Biochemist: Which surface does this nanobody cover on its target, a pentapeptide repeat-containing protein from Carboxylicivirga?

The target sequence is: MIRPYFEEQDYQGIDFTLEELSQGEYENCLFTNCKMAEICLSNHQFTDCQFINCDFSNAQITHTVFKDVRFKDCKLMGLQFNECNELFFSASFDNCQLPLASFYKRKLKNCAFINCQLHEVDFAECDLSKTKFVDCDLSNALFDNTNLSKVDMSSSYNFTIDPERNNINKAQFSNDQLIGLLGKYQLTVKQ

The starting binder is: EVQLLESGGGEVQPGGSLRLSCAASGFTVSDSLMSWYRQAPGKQREWVSTIGVVGETYYAESVKGRFTISRDNAKNTLYLQMSSLRAEDTAVYYCAKSRYPRRPPYFEGDYYWGQGTLVTVKP

Modelled complex:
């Protein structure tokens, strides 16, 4: 079976909801200001690709390959990364919005989240011990049976993490966010 | 049994406003991820808006700033307030309940759907 291969291509301002993105392998490609909402990427592989200011909201990524991919300023609402190809999965997210995305049961050892909105993201049963979080908003993100050991959460905020159901051994937190470890008790905290 | 019944569609002039309602039964709206979708003539169904279980709202870029999703838990009803309507908003609008509480599936079989309500924005 012949698989198309695209190398070092630059895709600018293309609406892929109207002009189908060819199935195949993309290496060292740049996608800027592209619309990819609700498209199917199941037969696509991306290696060393960068996506800047792209809209992936509710795109289908089942079996999609992401290896060394960089997302910057992207909308990634609802993406089910738990369904993408596990082999060599590696992605960084810079200034992205990922509400309702899922990483369920994934080891995120080559992943970073920098200045991201991670509202209602599913991190249940993840191994995040080698994951970088910098300046992330984790409001209502789900942590359940999640390995957060040694993770530096000190610049990230709005999380609720039950220490009795998650591994937070030696994790770093900022003082003003420690209340997020006690959320299940619904405490009234007075000054 | 899950049932969804949309209402509130109709004809409106450009720049006008409409409020769509989706009466739900067989489940509690506030325990579910609820969405609005629309389908224009000759086009595929497209996502419009989602309200998560915790009440946070999310919008497609084409409607952001013009549409507002909300729910009334006492009436078990989902709403879509539409303003600044354009001809491109002409479509059948569908209320949808995800089978999953925390994710919006992209397969139609993983949603419960209403019958739809037609919105026509006059040229």
């Amino acid at each position: 079976m012949i698989r198309p291969y695209f190398e070092e291509q630059d895709y600018q301002g293309i609406d892929f909801t109207l002009e189908e993105l060819s199935q195949g392998e993309y290496e060292n490609c740049l996608f800027t200001n592209c619309k990819m909402a609700e498209i199917c990427l199941s037969n696509h592989q991306f290696t060393d690709c960068q996506f800047i200011n792209c809209d992936f909201s509710n795109a289908q990524i089942t079996h999609t390959v992401f290896k060394d991919v960089r997302f910057k300023d992207c909308k990634l609402m609802g993406l089910q990364f738990n369904e993408c190809n596990e082999l060599f999965f590696s992605a960084s997210f810079d200034n992205c919005q990922l509400p309702l995305a899922s990483f369920y049961k994934r080891k995120l050892k080559n992943c970073a989240f920098i200045n991201c909105q991670l509202h209602e993201v599913d991190f249940a049963e993840c191994d995040l011990s080698k994951t970088k979080f910098v300046d992330c908003d984790l409001s209502n993100a789900l942590f359940d049976n999640t390995n957060l050991s040694k993770v530096d959460m000190s610049s990230s905020y709005n999380f609720t993490i039950d220490p009795e159901r998650n591994n937070i051994n030696k994790a770093q937190f900022s003082n003003d966010q420690l209340i997020g470890l006690l959320g299940k008790y619904q405490l009234t905290v007075k000054q | 049994e899950v049932q969804l019944l949309e209402s509130g569609g109709g004809e409106v002039q450009p720049g006008g406003s409409l409020r769509l309602s989706c009466a739900a039964s067989g489940f509690t709206v506030s325990d579910s991820l609820m969405s609005w979708y629309r389908q224009a003539p000759g086009k595929q169904r497209e996502w419009v808006s989602t309200i998560g279980v915790v009440g946070e709202t999310y919008y497609a870029e084409s409607v952001k700033g013009r549409f507002t999703i909300s729910r009334d838990n006492a009436k078990n009803t989902l709403y879509l307030q539409m303003s600044s309507l354009r001809a491109e908003d002409t479509a059948v609008y569908y209320c949808a309940k995800s089978r999953y509480p925390r994710r919006p599936p992209y397969f139609e079989g993983d949603y419960y759907w209403g019958q739809g309500t037609l919105v026509t924005v006059k040229p």

Structural biologist: It covers a patch made mostly of loops, where the target's hydrophobic Met77, Pro99 and Leu100 lie among polar residues such as Gln60, Gln80 and Glu120. Numbering runs sequentially along each chain, not by an antibody scheme. Every structure and change in binding here is predicted, not measured. Each variant is compared with the reference, the best design so far.

Biochemist: Is the binder improved by G52S, in CDR2?

Structural biologist: It appears so, by a large predicted margin. Gly52 only grazes the target's Glu120, whereas serine offers that carboxylate a hydrogen bond, the likely source of the gain. The binder's Tyr106 also gains a hydrogen bond to the backbone of target Gln80. This becomes the reference.

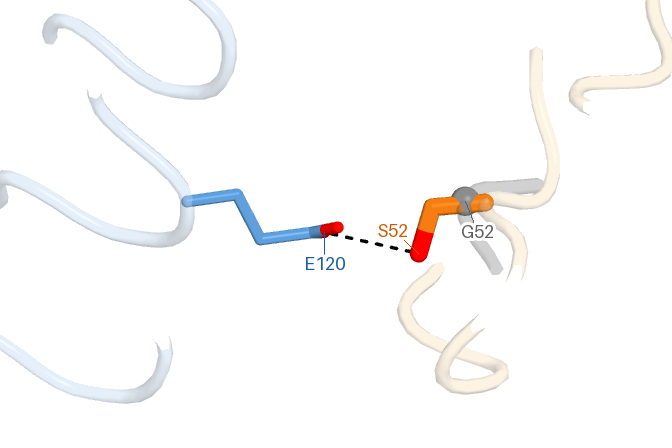
G52S beside target Glu120, with the old residue in gray, the new one in orange and the target in blue. Only one of the repeated predictions is pictured each time, with dashes for its possible hydrogen bonds; the text goes by what most predictions agree on, which may be fewer bonds.

Biochemist: True or false: Y58R, also in CDR2, strengthens binding.

Structural biologist: False; predicted binding is far weaker. Tyr58 rests against the target's Met77, Pro99 and Leu100 and hydrogen-bonds to Glu120. The arginine variant cannot be placed reliably, but a flexible, charged side chain is plausibly a poor cover for that hydrophobic patch.

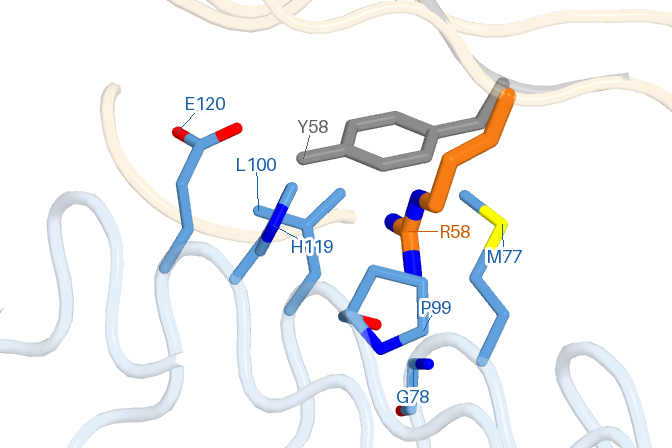
Y58R laid onto the reference pose, with target Met77, Pro99, Leu100 and Glu120.

Biochemist: Suppose Y100R is introduced into CDR3. What happens?

Structural biologist: Binding is expected to weaken. Neither side chain keeps a stable contact with the target. The binder's Thr50 loses its packing against target Met77, but the contacts offer no clear explanation.

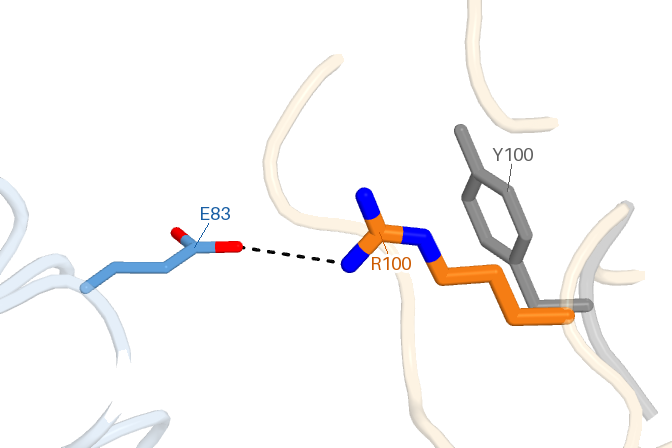
Y100R, shown with target Glu83.

Biochemist: Would E56T, in CDR2, hurt the binder's grip?

Structural biologist: Yes, the modelled grip weakens. Glu56 touches and hydrogen-bonds to the target's His119, though it sits near the like-charged Glu120. Threonine bonds to Glu120 instead, and binder Thr50 again leaves target Met77. Removing the repulsion apparently does not repay what is lost.

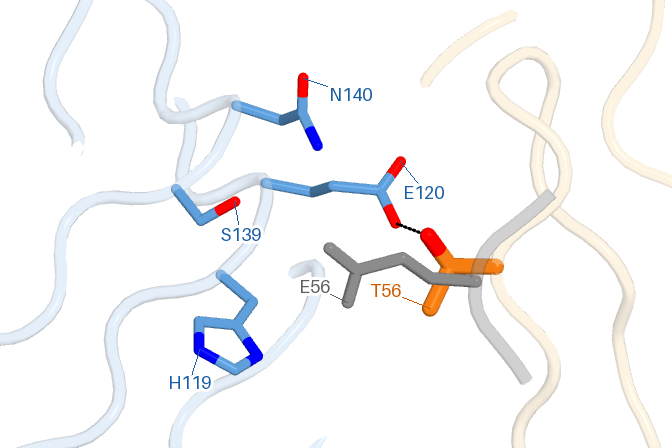
E56T with target His119, Glu120, Ser139 and Asn140.

Biochemist: Is binding gained or reduced with P104Y, in CDR3?

Structural biologist: Gained, in the prediction. Proline contacts only the target's Leu100. Tyrosine also reaches Asn58, Gly78 and Gln80 and hydrogen-bonds to Asn58. Binder Arg102 gains a salt bridge to target Asp122, while binder Trp47, Thr50 and Arg103 give up some packing. The ring's wider reach probably outweighs those losses, and P104Y joins G52S in the reference.

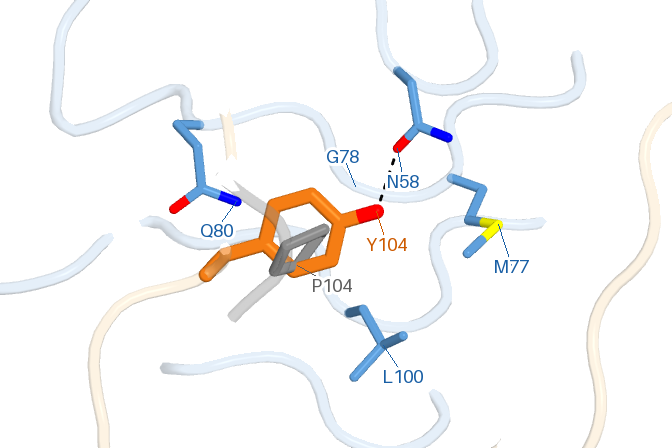
P104Y with target Asn58, Gly78, Gln80 and Leu100.

Biochemist: Does Y58D improve the binder?

Structural biologist: It appears not; computed binding is much worse, and the binder sits differently. Aspartate keeps none of the tyrosine's contacts. It is probably too short and polar for this patch, and its charge may repel the target's Glu120.

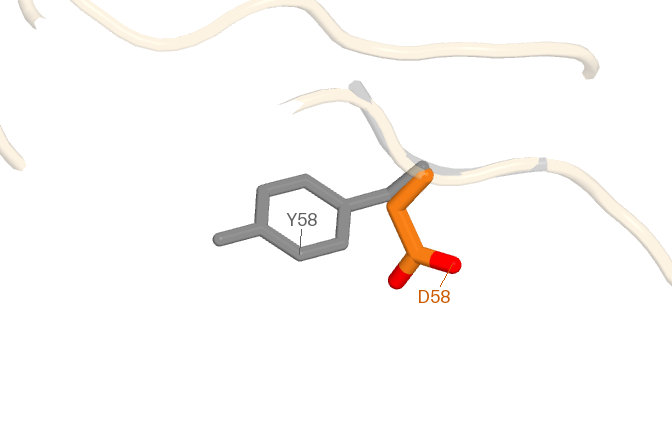
Y58D, with the reference binder laid onto the new pose.

Biochemist: True or false: Y58L strengthens binding.

Structural biologist: False; predicted binding falls sharply, with no dependable placement on the target. Leucine is hydrophobic but lacks the flat ring and the hydroxyl, so greasiness alone seems insufficient here.

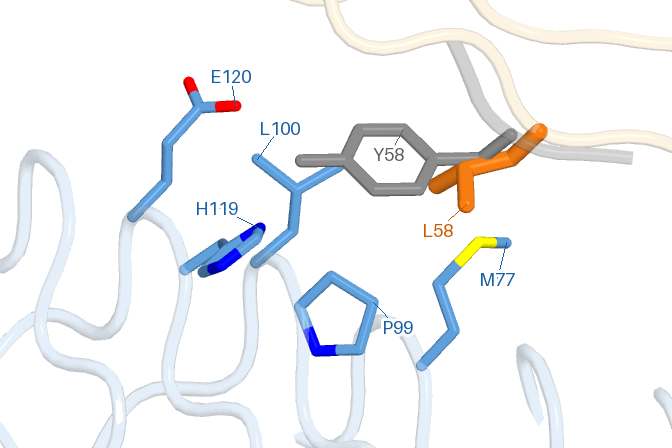
Y58L with target Met77, Pro99, Leu100 and Glu120.

Biochemist: Suppose the substitution is E56S. What happens to binding?

Structural biologist: It is predicted to weaken. In the current reference, Glu56 only brushes the target's His119, Glu120 and Asn140, and serine brushes just Glu120. Glutamate's reach toward His119 may matter, as with threonine, but such faint contacts settle little.

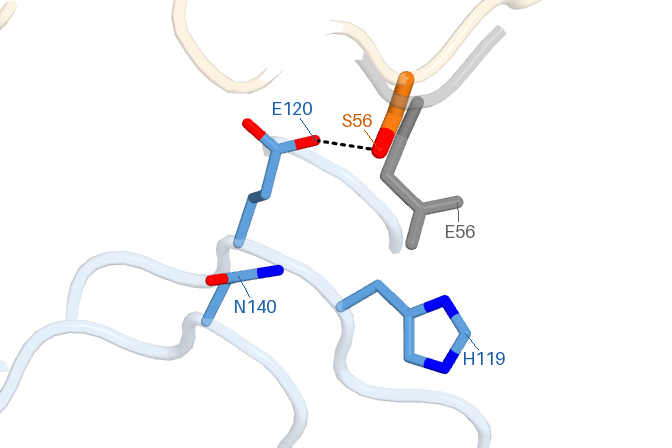
E56S with target His119, Glu120 and Asn140.

Biochemist: Would Y106W, in CDR3, loosen the grip?

Structural biologist: Yes, modelled binding weakens. In the reference, Tyr106 hydrogen-bonds to the target backbone at Ala59, Gln60 and Ile61, and lies against Ala59, Gln60 and Gln80. Tryptophan keeps only Gln80, perhaps because it is too bulky. Binder Phe107 also loses target Gln60, and binder Tyr104 trades target Gln80 for Met77.

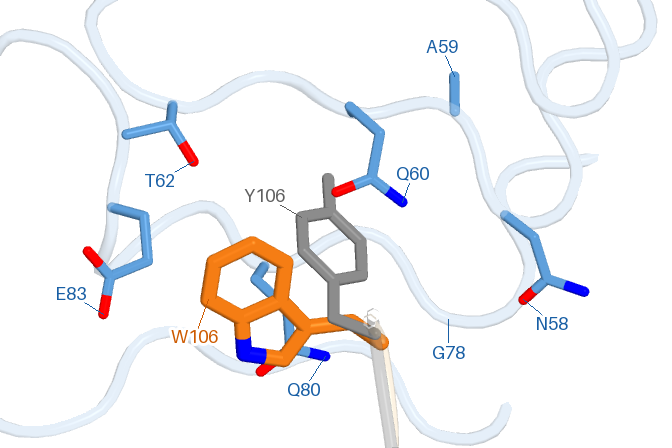
Y106W with target Ala59, Gln60 and Gln80.

Biochemist: Is binding gained or reduced with Y106H?

Structural biologist: Neither; the prediction is about the same. Histidine also keeps only target Gln80, and binder Tyr104 makes the same trade. The tyrosine's hydrogen bonds thus seem dispensable, and a smaller ring may be easier to house than tryptophan's. The reference stands.

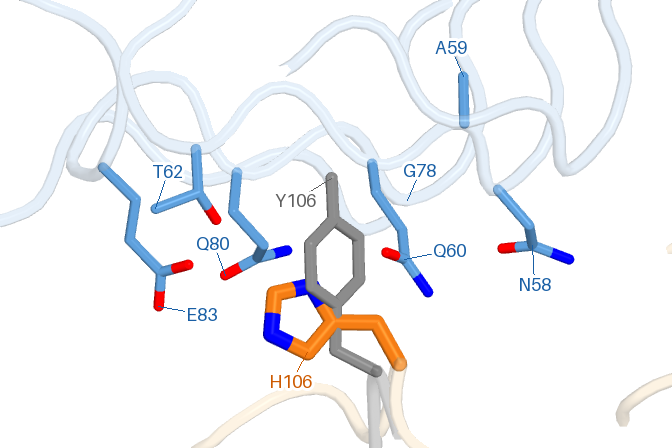
Y106H with target Ala59, Gln60 and Gln80.

Biochemist: Is the binder improved by L33W, in CDR1?

Structural biologist: It appears not; predicted binding worsens greatly. Leu33 nestles against the target's Leu100, whereas tryptophan hardly meets it despite its size. The large, rigid ring probably cannot fit where leucine does.

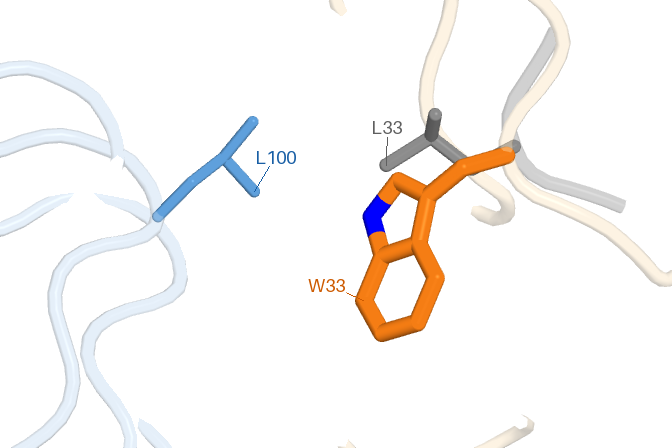
L33W with target Leu100.

Biochemist: True or false: L33V strengthens binding.

Structural biologist: False; computed binding weakens, though less than with tryptophan. Valine loses the steady contact with target Leu100, presumably because it is a carbon shorter. Binder Tyr104 also exchanges target Gln80 for Met77.

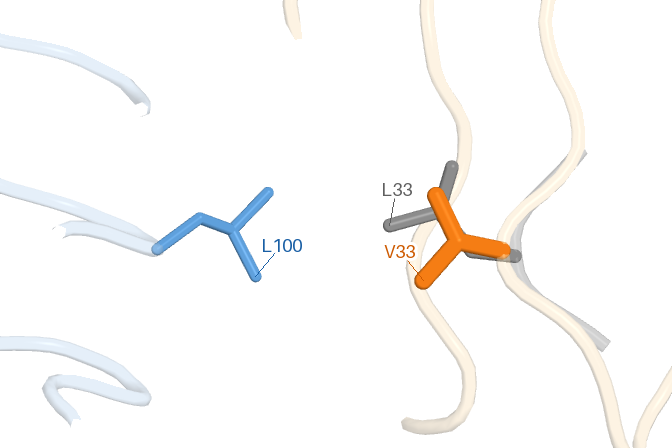
L33V with target Leu100.

Biochemist: Suppose Y106N is introduced. What follows?

Structural biologist: Binding is expected to improve. The tyrosine's packing and hydrogen bonds give way to a hydrogen bond from Asn106's backbone to target Gln60. Contacts alone don't explain the gain, but the order of tryptophan, histidine and asparagine suggests that a compact polar residue suits this polar surface. Y106N enters the reference.

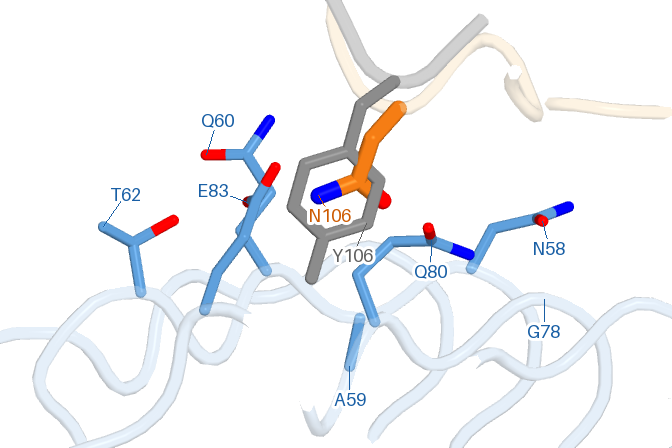
Y106N with target Ala59, Gln60, Thr62 and Gln80.

Biochemist: Would F107L, next along CDR3, hurt the grip?

Structural biologist: No, predicted binding holds steady. Leucine leans on the target's Gln60 as phenylalanine does, although binder Asn106 loses its backbone hydrogen bond. An aromatic ring seems unnecessary, but the reference keeps Phe107.

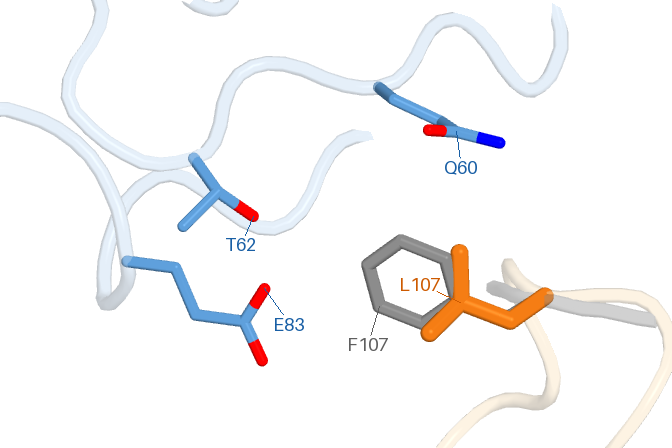
F107L with target Gln60, Thr62 and Glu83.

Biochemist: Is binding gained or reduced with F107P?

Structural biologist: Greatly reduced, in the prediction. Proline scarcely reaches target Gln60, and binder Asn106 loses its hydrogen bond. The leucine variant loses that bond harmlessly, so proline's constraint on the loop backbone is a likelier cause.

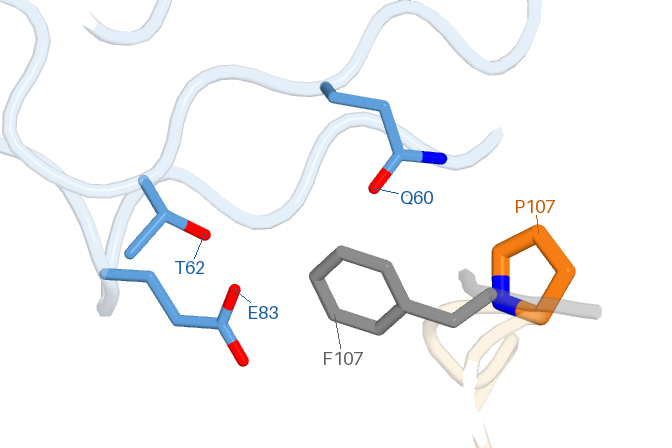
F107P with target Gln60, Thr62 and Glu83.

Biochemist: Does Y58V make a better binder?

Structural biologist: It appears not; modelled binding is far weaker. Valine retains the target's Met77 and Pro99 but loses Leu100 and the hydrogen bond to Glu120. The binder shifts, and its Asn106 lets go of target Gln60. Spanning the whole patch seems to take tyrosine's length and hydroxyl.

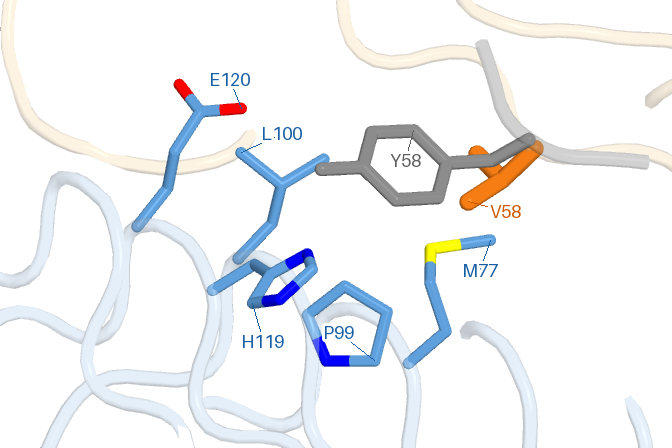
Y58V with target Met77, Pro99, Leu100 and Glu120.

Biochemist: True or false: F107W strengthens binding.

Structural biologist: False; predicted binding is essentially unchanged, and the reference stays. Tryptophan only skims target Gln60, so phenylalanine's packing there seems to matter little. That supports a backbone explanation for proline.

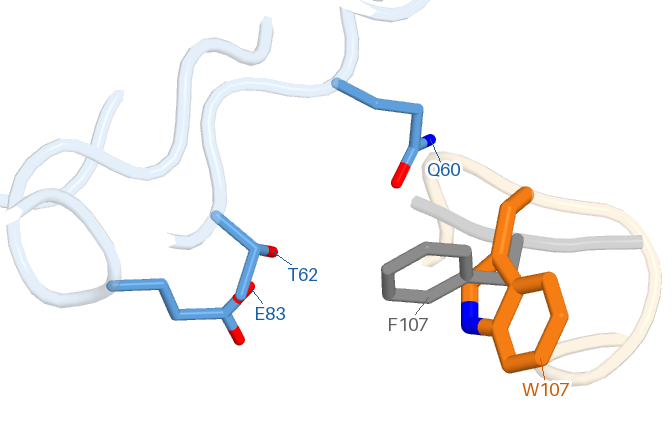
F107W with target Gln60, Thr62 and Glu83.

Biochemist: Suppose CDR2 carries Y59D. What happens?

Structural biologist: Little change is predicted. Tyr59 hydrogen-bonds through its backbone to the target's Lys75, while aspartate makes no lasting contact. That bond apparently contributes little, and the substitution is not carried forward.

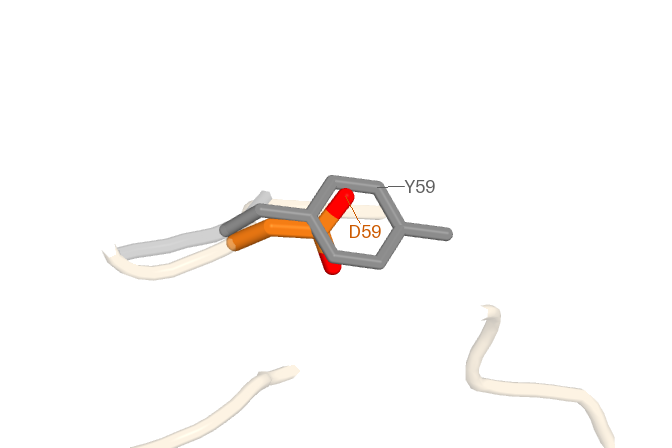
Close-up of Y59D in the binder.

Biochemist: Which design is best overall?

Structural biologist: The one with G52S, P104Y and Y106N, which is predicted to bind far better than the start and has a confidently modelled interface.

Its sequence is: EVQLLESGGGEVQPGGSLRLSCAASGFTVSDSLMSWYRQAPGKQREWVSTISVVGETYYAESVKGRFTISRDNAKNTLYLQMSSLRAEDTAVYYCAKSRYPRRYPNFEGDYYWGQGTLVTVKP

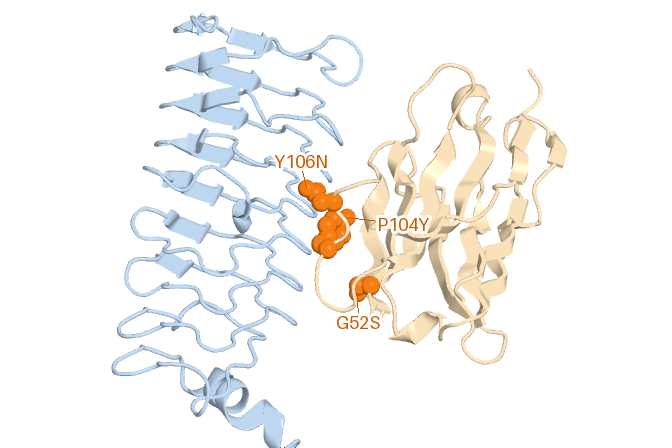
The whole final complex, with the target in pale blue, the binder in pale orange and the side chains from G52S, P104Y and Y106N as orange spheres.

Biochemist: So what does this target want from a binder?

Structural biologist: The predictions favor covering its hydrophobic patch while hydrogen-bonding to the polar residues around it. Binder Tyr58 does both, spanning target Met77, Pro99 and Leu100 and bonding to Glu120, and every replacement tried fares far worse. A small hydroxyl at binder position 52 gives that glutamate another partner. Leucine at 33 fits against target Leu100, and tyrosine at 104 extends the cover toward target Asn58.

Around that core, the predictions prefer glutamate to serine or threonine at binder position 56, and compact, polar asparagine at 106. In the framework, Trp47 meets target Glu38 and Met77, and Glu61 forms a salt bridge with target Lys75, though no variant tests either. Binder position 107 tolerates leucine or tryptophan, and 59 tolerates aspartate. The substitutions to avoid, by these predictions, are those that remove Tyr58, make 33 much larger or shorter, or put arginine at 100, tryptophan at 106 or proline at 107.